The target is a putative acetyltransferase from Gammaproteobacteria.

Target sequence: MYLLTNDEMAFGFIVGVGNTANRNKHCMSLVIGLLQAVTGQGFGKELVNKLEGWAISHGYSRLELTVMQHNERAKRLYESCGFEVEGLKRHSLVVDGEYVNELYMSKLLTA

Starting binder sequence: SLTLEEILNSDNSDNLSIKELYKIIKKFEKLLVKEIKKAKSIEEIIKILERFIKGLKKYRKKLAKNPKIYSILKENIAELEHIRRKLAEFQ

Structure prediction before any mutation:
């Protein structure tokens, strides 16, 4: 586990989870907590850029995450950081009795 | 410093404005990040998230008569539950 936080503006953290198998040890899965009450997108991008630098220096070449489909602010942030949508995970969540889709997103890292 | 309960009890009336709600959410988020910063494992982060989600669900229930406030809290809870679920996949 690699934990990165930004608490100066009270809005975010990133958990990076690596893999140990030879086939996928180059991949890091991200869980990103960017909460909606925060203004300004610079801190979210700063956190992602910091994690990316750490991941490159530790031999990772692929970052991946999921985001709820309707979370346009987070989706735009990840796209601004170079992530691309790879797929739609249909009805993967139930939120307050209703189905919600997720997007698979990834970024390929080139050192 | 304020506790989670103190933050969520600071304003819970049916007269709560959207602007005041966002001030409360900001304090909630600040405390959440502060506690997560001290965590030493994914399991500890999950336990922190579970406590904060539970508190926010109780808060939403007290404010259920205002549909815009309910919707904002519903979305915030959904984001925290998404985070917790993704972390649980690695346990």
């Amino acid at each position: 586990m690699y934990l990165l936080t930004n608490d100066e503006m009270a809005f975010g953290f990133i958990v990076g989870v690596g893999n140990t198998a030879n086939r996928n040890k180059h991949c890091m899965s991200l869980v990103i907590g960017l909460l909606q009450a925060v203004t300004g997108q610079g801190f979210g991008k700063e956190l992602v850029n910091k994690l990316e630098g750490w991941a490159i220096s530790h031999g990772y070449s692929r970052l991946e995450l999921t985001v709820m489909q309707h979370n346009e602010r987070a989706k735009r942030l990840y796209e601004s950081c170079g992530f691309e949508v790879e797929g739609l995970k249909r009805h993967s969540l139930v939120v307050d009795g209703e189905y919600v889709n997720e997007l698979y997103m990834s970024k390929l890292l080139t050192a | 410093s304020l506790t989670l309960e103190e933050i969520l009890n600071s304003d819970n009336s049916d007269n709560l404005s959207i602007k005041e709600l966002y001030k409360i959410i900001k304090k909630f988020e600040k405390l959440l990040v502060k506690e997560i910063k001290k965590a030493k494992s994914i399991e500890e982060i999950i336990k922190i998230l579970e406590r904060f989600i539970k508190g926010l669900k109780k808060y939403r229930k007290k404010l259920a008569k205002n549909p815009k406030i309910y919707s904002i809290l519903k979305e915030n809870i959904a984001e925290l539950e998404h985070i917790r679920r993704k972390l649980a996949e690695f346990q």

All structures and binding outcomes described here come from computation, not from measurement.

The first variant adds Lys26Phe, Lys37Ser and His82Tyr to the starting binder, our initial baseline. The modelled interface holds level, so none is kept. Tyr82 retains the histidine's contacts with target Val67, Met68, Leu93 and Glu102, and adds hydrogen bonds to Thr66 and the Val67 backbone. Phe26 meets target Phe11 and Ala37, and Ser37 still touches Thr5, but binder Ala78 loses target Val95. New contacts need not bring a net gain.

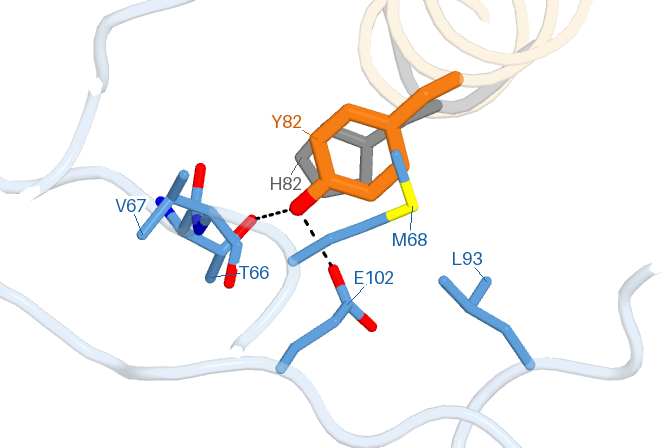
His82Tyr beside target Thr66, Val67, Met68, Leu93 and Glu102, with the old side chain gray, the new one orange and target residues blue. Here and below, any dashes link polar atoms that lie close in one sampled model; the text counts only contacts that most of the models share.

With Lys37Tyr, Lys86Val and Phe90Asp, the modelled interface deteriorates. Tyr37 lets go of target Thr5, and the short Val86 no longer reaches target Val31. Asp90 loses target Ser29 and sets a charge beside nonpolar Val17, plausibly a poor exchange for an aromatic ring.

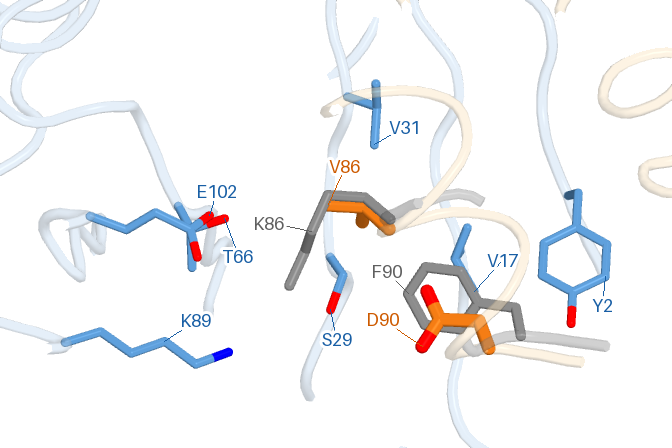
Lys86Val and Phe90Asp with target Val17, Ser29, Val31 and Thr66.

Lys74Arg, Glu75Pro and Lys86Asn leave the modelled interface about the same. Arg74 forms a salt bridge with target Asp96, and Asn86 hydrogen-bonds to target Thr66 while staying against Val31. Pro75 gives up the hydrogen bond to target His70, which may offset those gains.

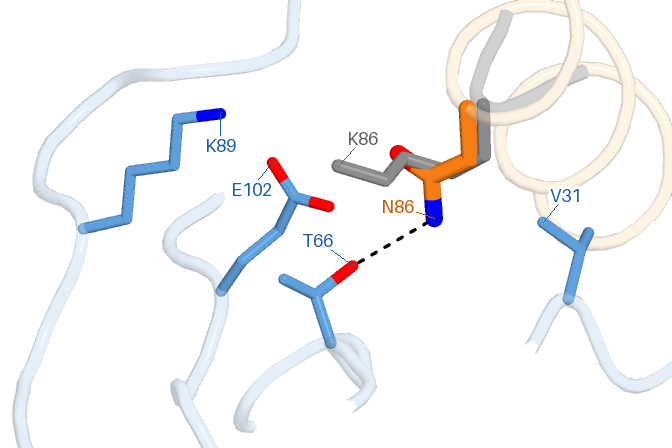
Lys86Asn with target Val31, Thr66, Lys89 and Glu102.

The next variant combines Glu29Val, Ala39Phe and His82Tyr, and the modelled interface deteriorates. Binder Glu29 hydrogen-bonds to the backbone of target Gln36 and Ala37, which a valine side chain cannot do. Phe39 finds no lasting partner. Since the first variant tolerates Tyr82, suspicion falls on the other substitutions.

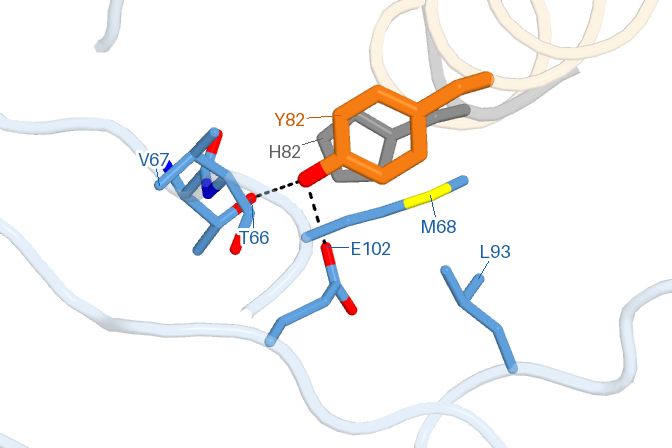
His82Tyr among target Thr66, Met68, Leu93 and Glu102.

Glu29Leu, Lys30Thr and Lys86Arg make little difference to the modelled interface. Leu29 also forfeits the backbone hydrogen bonds, so they are not indispensable, though it stays against target Leu35. Compensation may come from Thr30, which reaches target Ala10, and Arg86, which keeps target Val31 and hydrogen-bonds to Thr66.

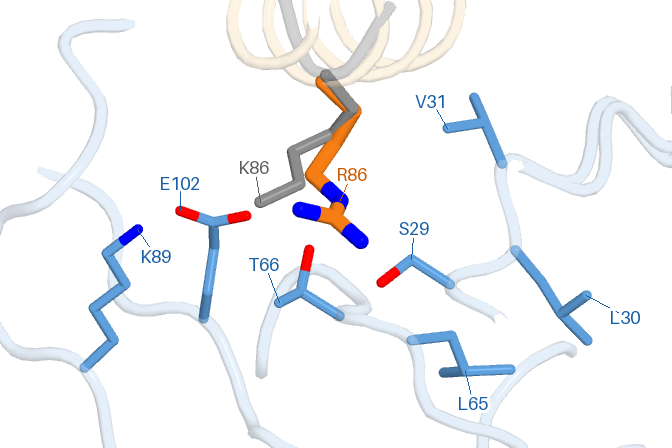
Lys86Arg near target Val31, Thr66 and Glu102.

When Tyr22His, Ile36Trp and Lys74Arg are introduced, the modelled interface deteriorates. Trp36 adds target Val15 to its Leu3 and Phe13 contacts, Arg74 again pairs with target Asp96, and position 22 stays peripheral. Elsewhere, binder Val33, His82 and Lys86 lose some packing, so the bulky tryptophan may shift how the helices sit.

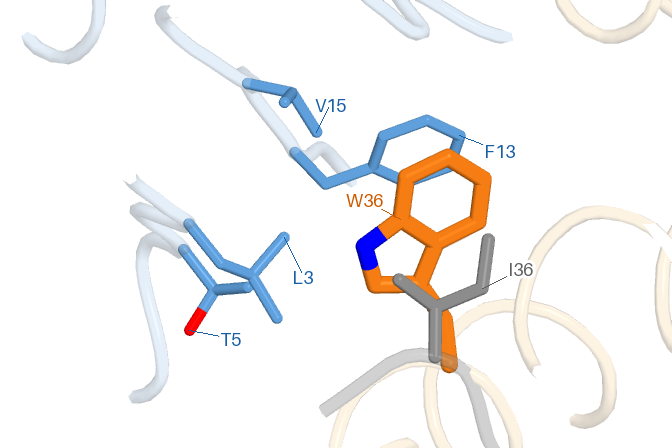
Ile36Trp with target Leu3, Thr5, Phe13 and Val15.

Ile25Trp, Ala78Gly and His82Lys come next, and the modelled interface deteriorates sharply. Lys82 lacks the histidine's contacts with target Val67 and Glu102. Gly78 only grazes target Val95, and glycine tends to destabilize helices. Trp25 trades target Ala37 for Leu35 and Val38, while binder Glu29 loses its hydrogen bonds to that loop. Disturbing both helices at once may explain the size of the drop.

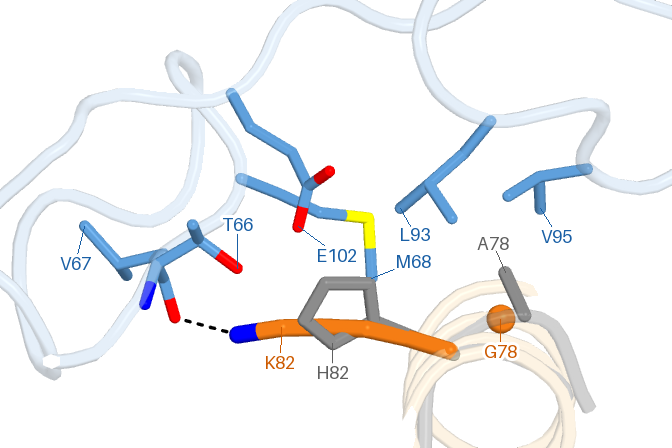
His82Lys and Ala78Gly with target Val67, Met68, Leu93, Val95 and Glu102.

Under Glu75Tyr, Asn76Tyr and Ile83Leu, the modelled interface deteriorates. Neither tyrosine settles on the target, and the hydrogen bond to target His70 disappears. Leu83 touches target Phe13, Val31 and Gly33 just as isoleucine does. Since the Pro75 variant tolerates losing the His70 bond, the contacts offer no clear cause.

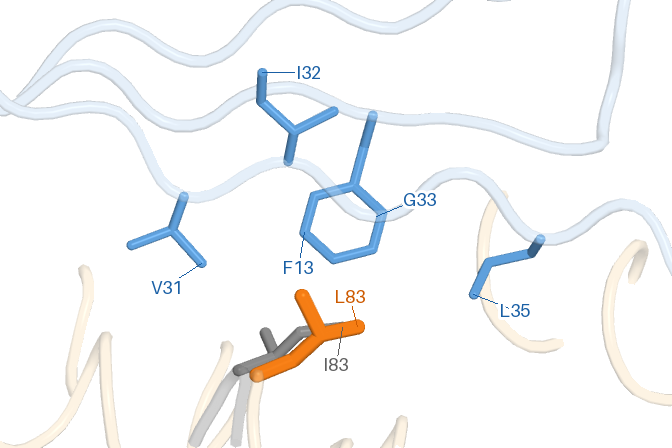
Ile83Leu beside target Phe13, Val31 and Gly33.

A variant carrying Asn76Gln, Ala78Val and Leu80Ile leaves the modelled interface essentially unchanged. These are conservative substitutions: Val78 preserves the contact with target Val95, and binder positions 76 and 80 have little contact to lose. Binder Glu79 parts from target Met68 and Asn71 without evident net cost.

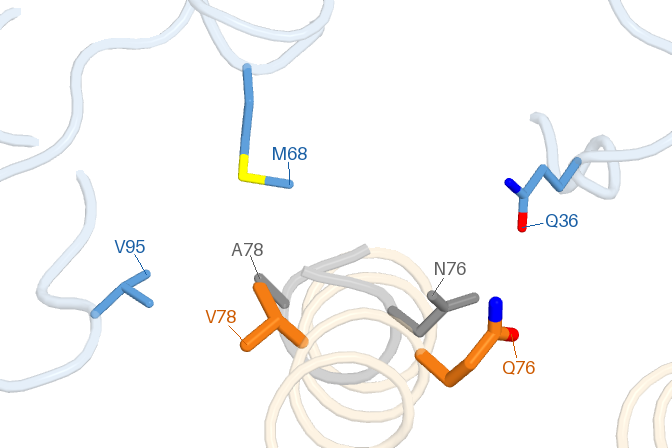
Ala78Val and Asn76Gln with target Gln36, Met68 and Val95.

After Glu29Ala, Ile36Leu and Arg60Gln, the modelled interface deteriorates. Ala29 cannot make the hydrogen bonds to target Gln36 and Ala37, Leu36 keeps target Phe13 but loses Leu3, and Gln60 drops a faint contact with target Asp96. The change at 36 suggests that shape matters even between side chains of equal size, though its effect is not isolated.

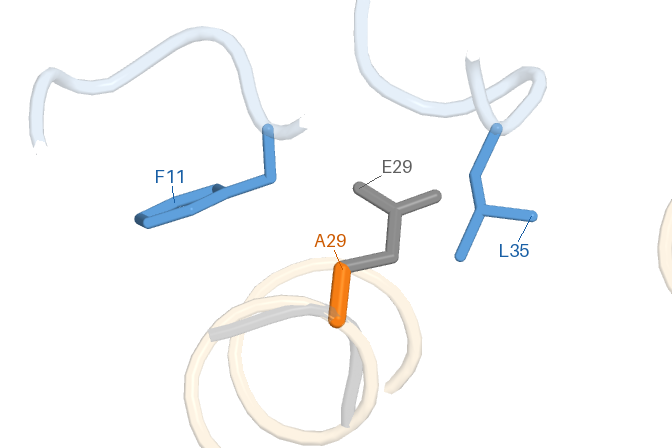
Glu29Ala near target Phe11 and Leu35, with the old binder laid onto the new pose.

Lys37Leu, Lys74Tyr and Ala78Tyr are tried together, and the modelled interface deteriorates. They keep their respective target partners, Thr5, Asp96 and Val95. Tyr78 also reaches target Met68, while binder Glu79 loses Met68 and Asn71. Binder Glu89 now lies near target Glu102, and repulsion between these acids may contribute.

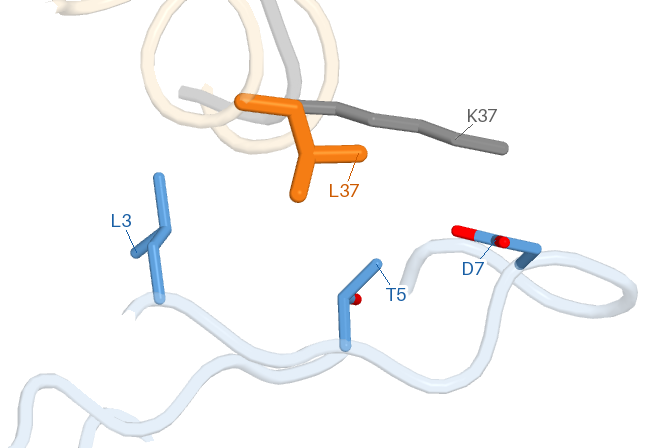
Lys37Leu with target Leu3, Thr5 and Asp7.

With Ile25Leu, His82Tyr and Arg85Leu, still made on the starting binder, the modelled interface improves. This variant becomes the baseline. Tyr82 lies against target Val67, Met68 and Leu93, and hydrogen-bonds to Thr66, Glu102 and the backbone of Thr66 and Val67. Replacing Arg85 sacrifices a salt bridge with target Glu102 but removes a positive charge near target Lys89, and binder Lys86 takes over the bridge. Leu25 and Leu85 make only glancing contact.

Tyr82 and the Lys86 bridge also appear in earlier variants that bring no gain. Relief of repulsion at 85 may therefore be the difference, although no variant tests it alone.

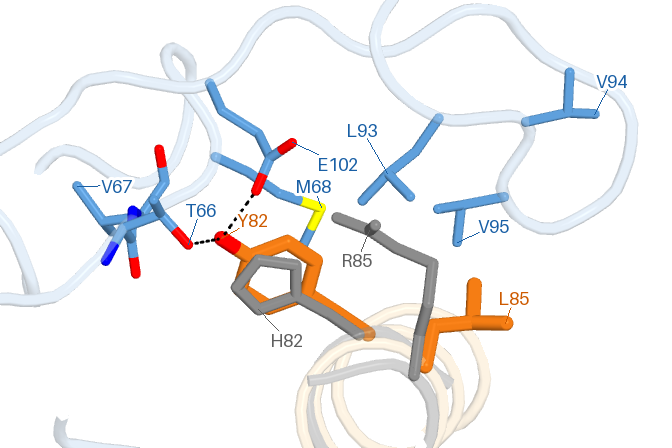
His82Tyr and Arg85Leu with target Thr66, Val67, Met68, Leu93 and Glu102.

Val33Leu, Asn76Thr and Ile77Val are added to this baseline, and the modelled interface improves, so all three are carried forward. Where Val33 touches target Thr5, Asp7, Phe11 and Gly12, Leu33 meets Ala10, Gly12 and Phe13, a less polar patch that plausibly suits it. Val77 gains contact with target Asp96, while Thr76 stays out of the interface. Binder Lys74 also gains a salt bridge with target Glu98, and Glu75 a hydrogen bond to target His70, so the benefit may be spread out.

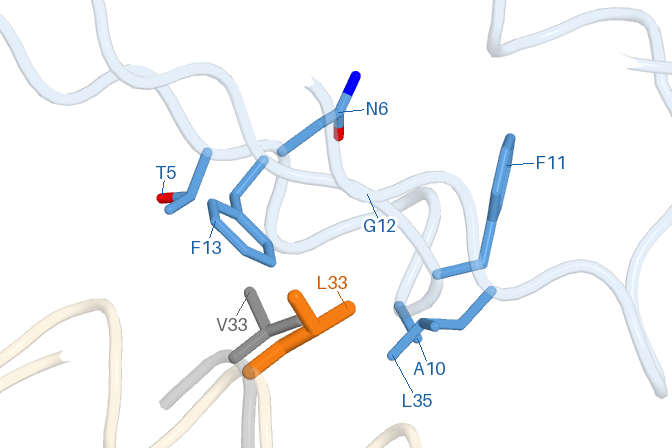
Val33Leu beside target Ala10, Phe11, Gly12 and Phe13.

Against the updated baseline, Asn12Thr, Lys58Glu and Ile83Thr leave the modelled interface much as it is, and are not kept. Binder positions 12 and 58 have no stable target partner before or after. Thr83 loses target Gly33 but retains Phe13, perhaps because it branches like isoleucine.

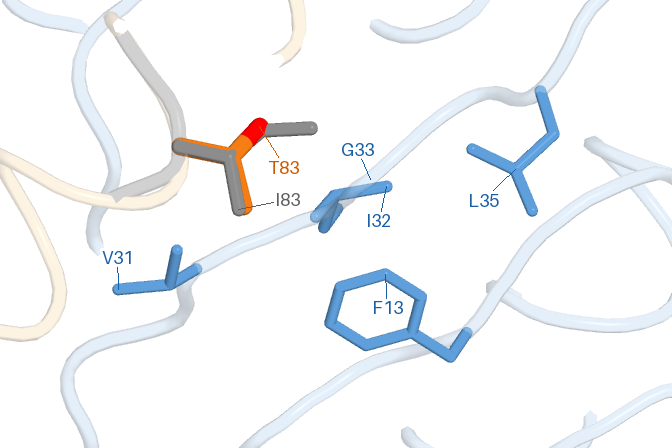
Ile83Thr with target Phe13, Val31 and Gly33.

Given Lys30Gly, Leu80Phe and Leu85Ile, the modelled interface holds steady, and the baseline stands. Phe80 now rests on target Leu35 and Ile85 on target Leu93, while Gly30 loses a marginal contact with target Ala10. The added packing may be worth little, or a glycine within the helix may cancel it.

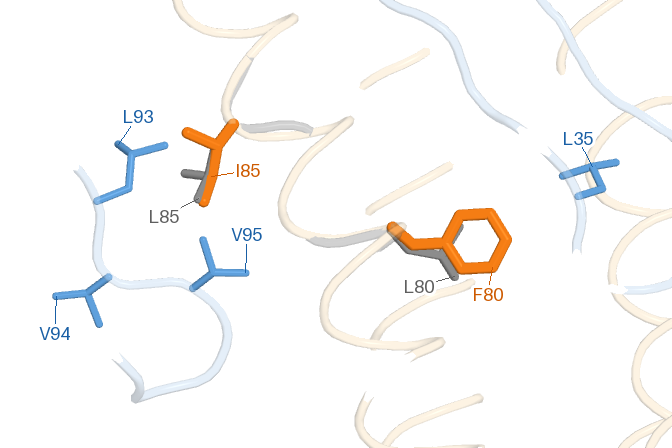
Leu85Ile and Leu80Phe with target Leu35, Leu93, Val94 and Val95.

With Ile83Arg, Leu85Gly and Lys86Gly, the modelled interface deteriorates severely. The binder can no longer be placed reliably, so only the old contacts offer clues. Arg83 puts a long, charged side chain where isoleucine meets target Phe13 and Gly33. Gly86 removes the side chain that engages target Val31, Thr66 and Glu102, and adjacent glycines probably weaken the helix.

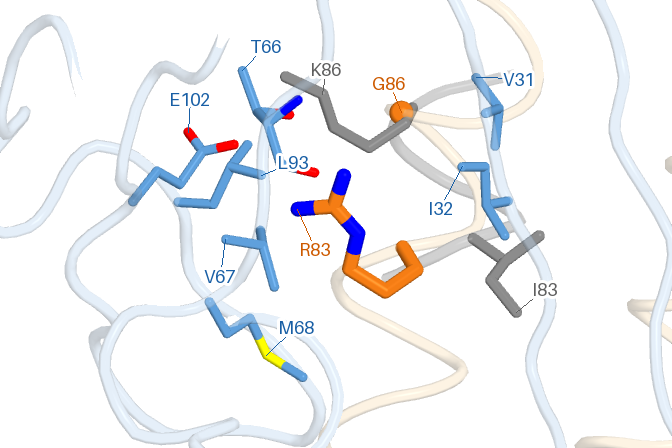
Ile83Arg and Lys86Gly near target Val31, Thr66 and Glu102, with the variant laid onto the baseline's pose.

The best design carries Ile25Leu, Val33Leu, Asn76Thr, Ile77Val, His82Tyr and Arg85Leu. Its interface is confidently modelled and predicted to be far better than the starting one.

Final sequence: SLTLEEILNSDNSDNLSIKELYKILKKFEKLLLKEIKKAKSIEEIIKILERFIKGLKKYRKKLAKNPKIYSILKETVAELEYIRLKLAEFQ

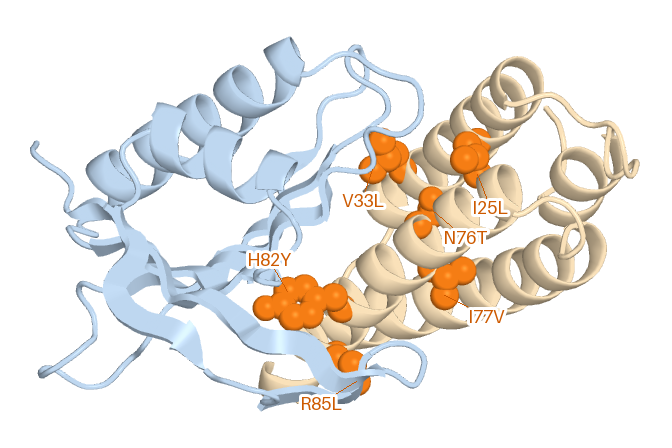
The final complex, with the target pale blue, the binder pale orange and side chains that differ from the start as orange spheres.

For this target, the predictions favor a binder that covers the exposed strands with nonpolar side chains: Leu33, Ile36 and Ile83 around target Phe13, and Leu87 and Phe90 over target Val15, Val31 and Val17. Position 83 also tolerates threonine. At binder position 82 they favor a ring that can hydrogen-bond near target Thr66 and Glu102, with tyrosine doing best alongside an uncharged residue at 85. Position 86 suits a polar side chain that reaches target Val31 and Thr66, such as lysine, arginine or asparagine. Around this core, binder Lys37, Lys57, Arg60 and Lys74 form predicted salt bridges with the target's acidic Asp7, Asp96 and Glu98.

What to avoid is less certain, because the substitutions come in groups. The predictions disfavor variants with a charge at binder position 82, 83 or 90, valine or glycine at 86, valine or alanine at 29, or tryptophan or leucine at 36. Variants with large aromatic side chains at 25, 37, 39, 74, 75, 76 or 78 also fare worse.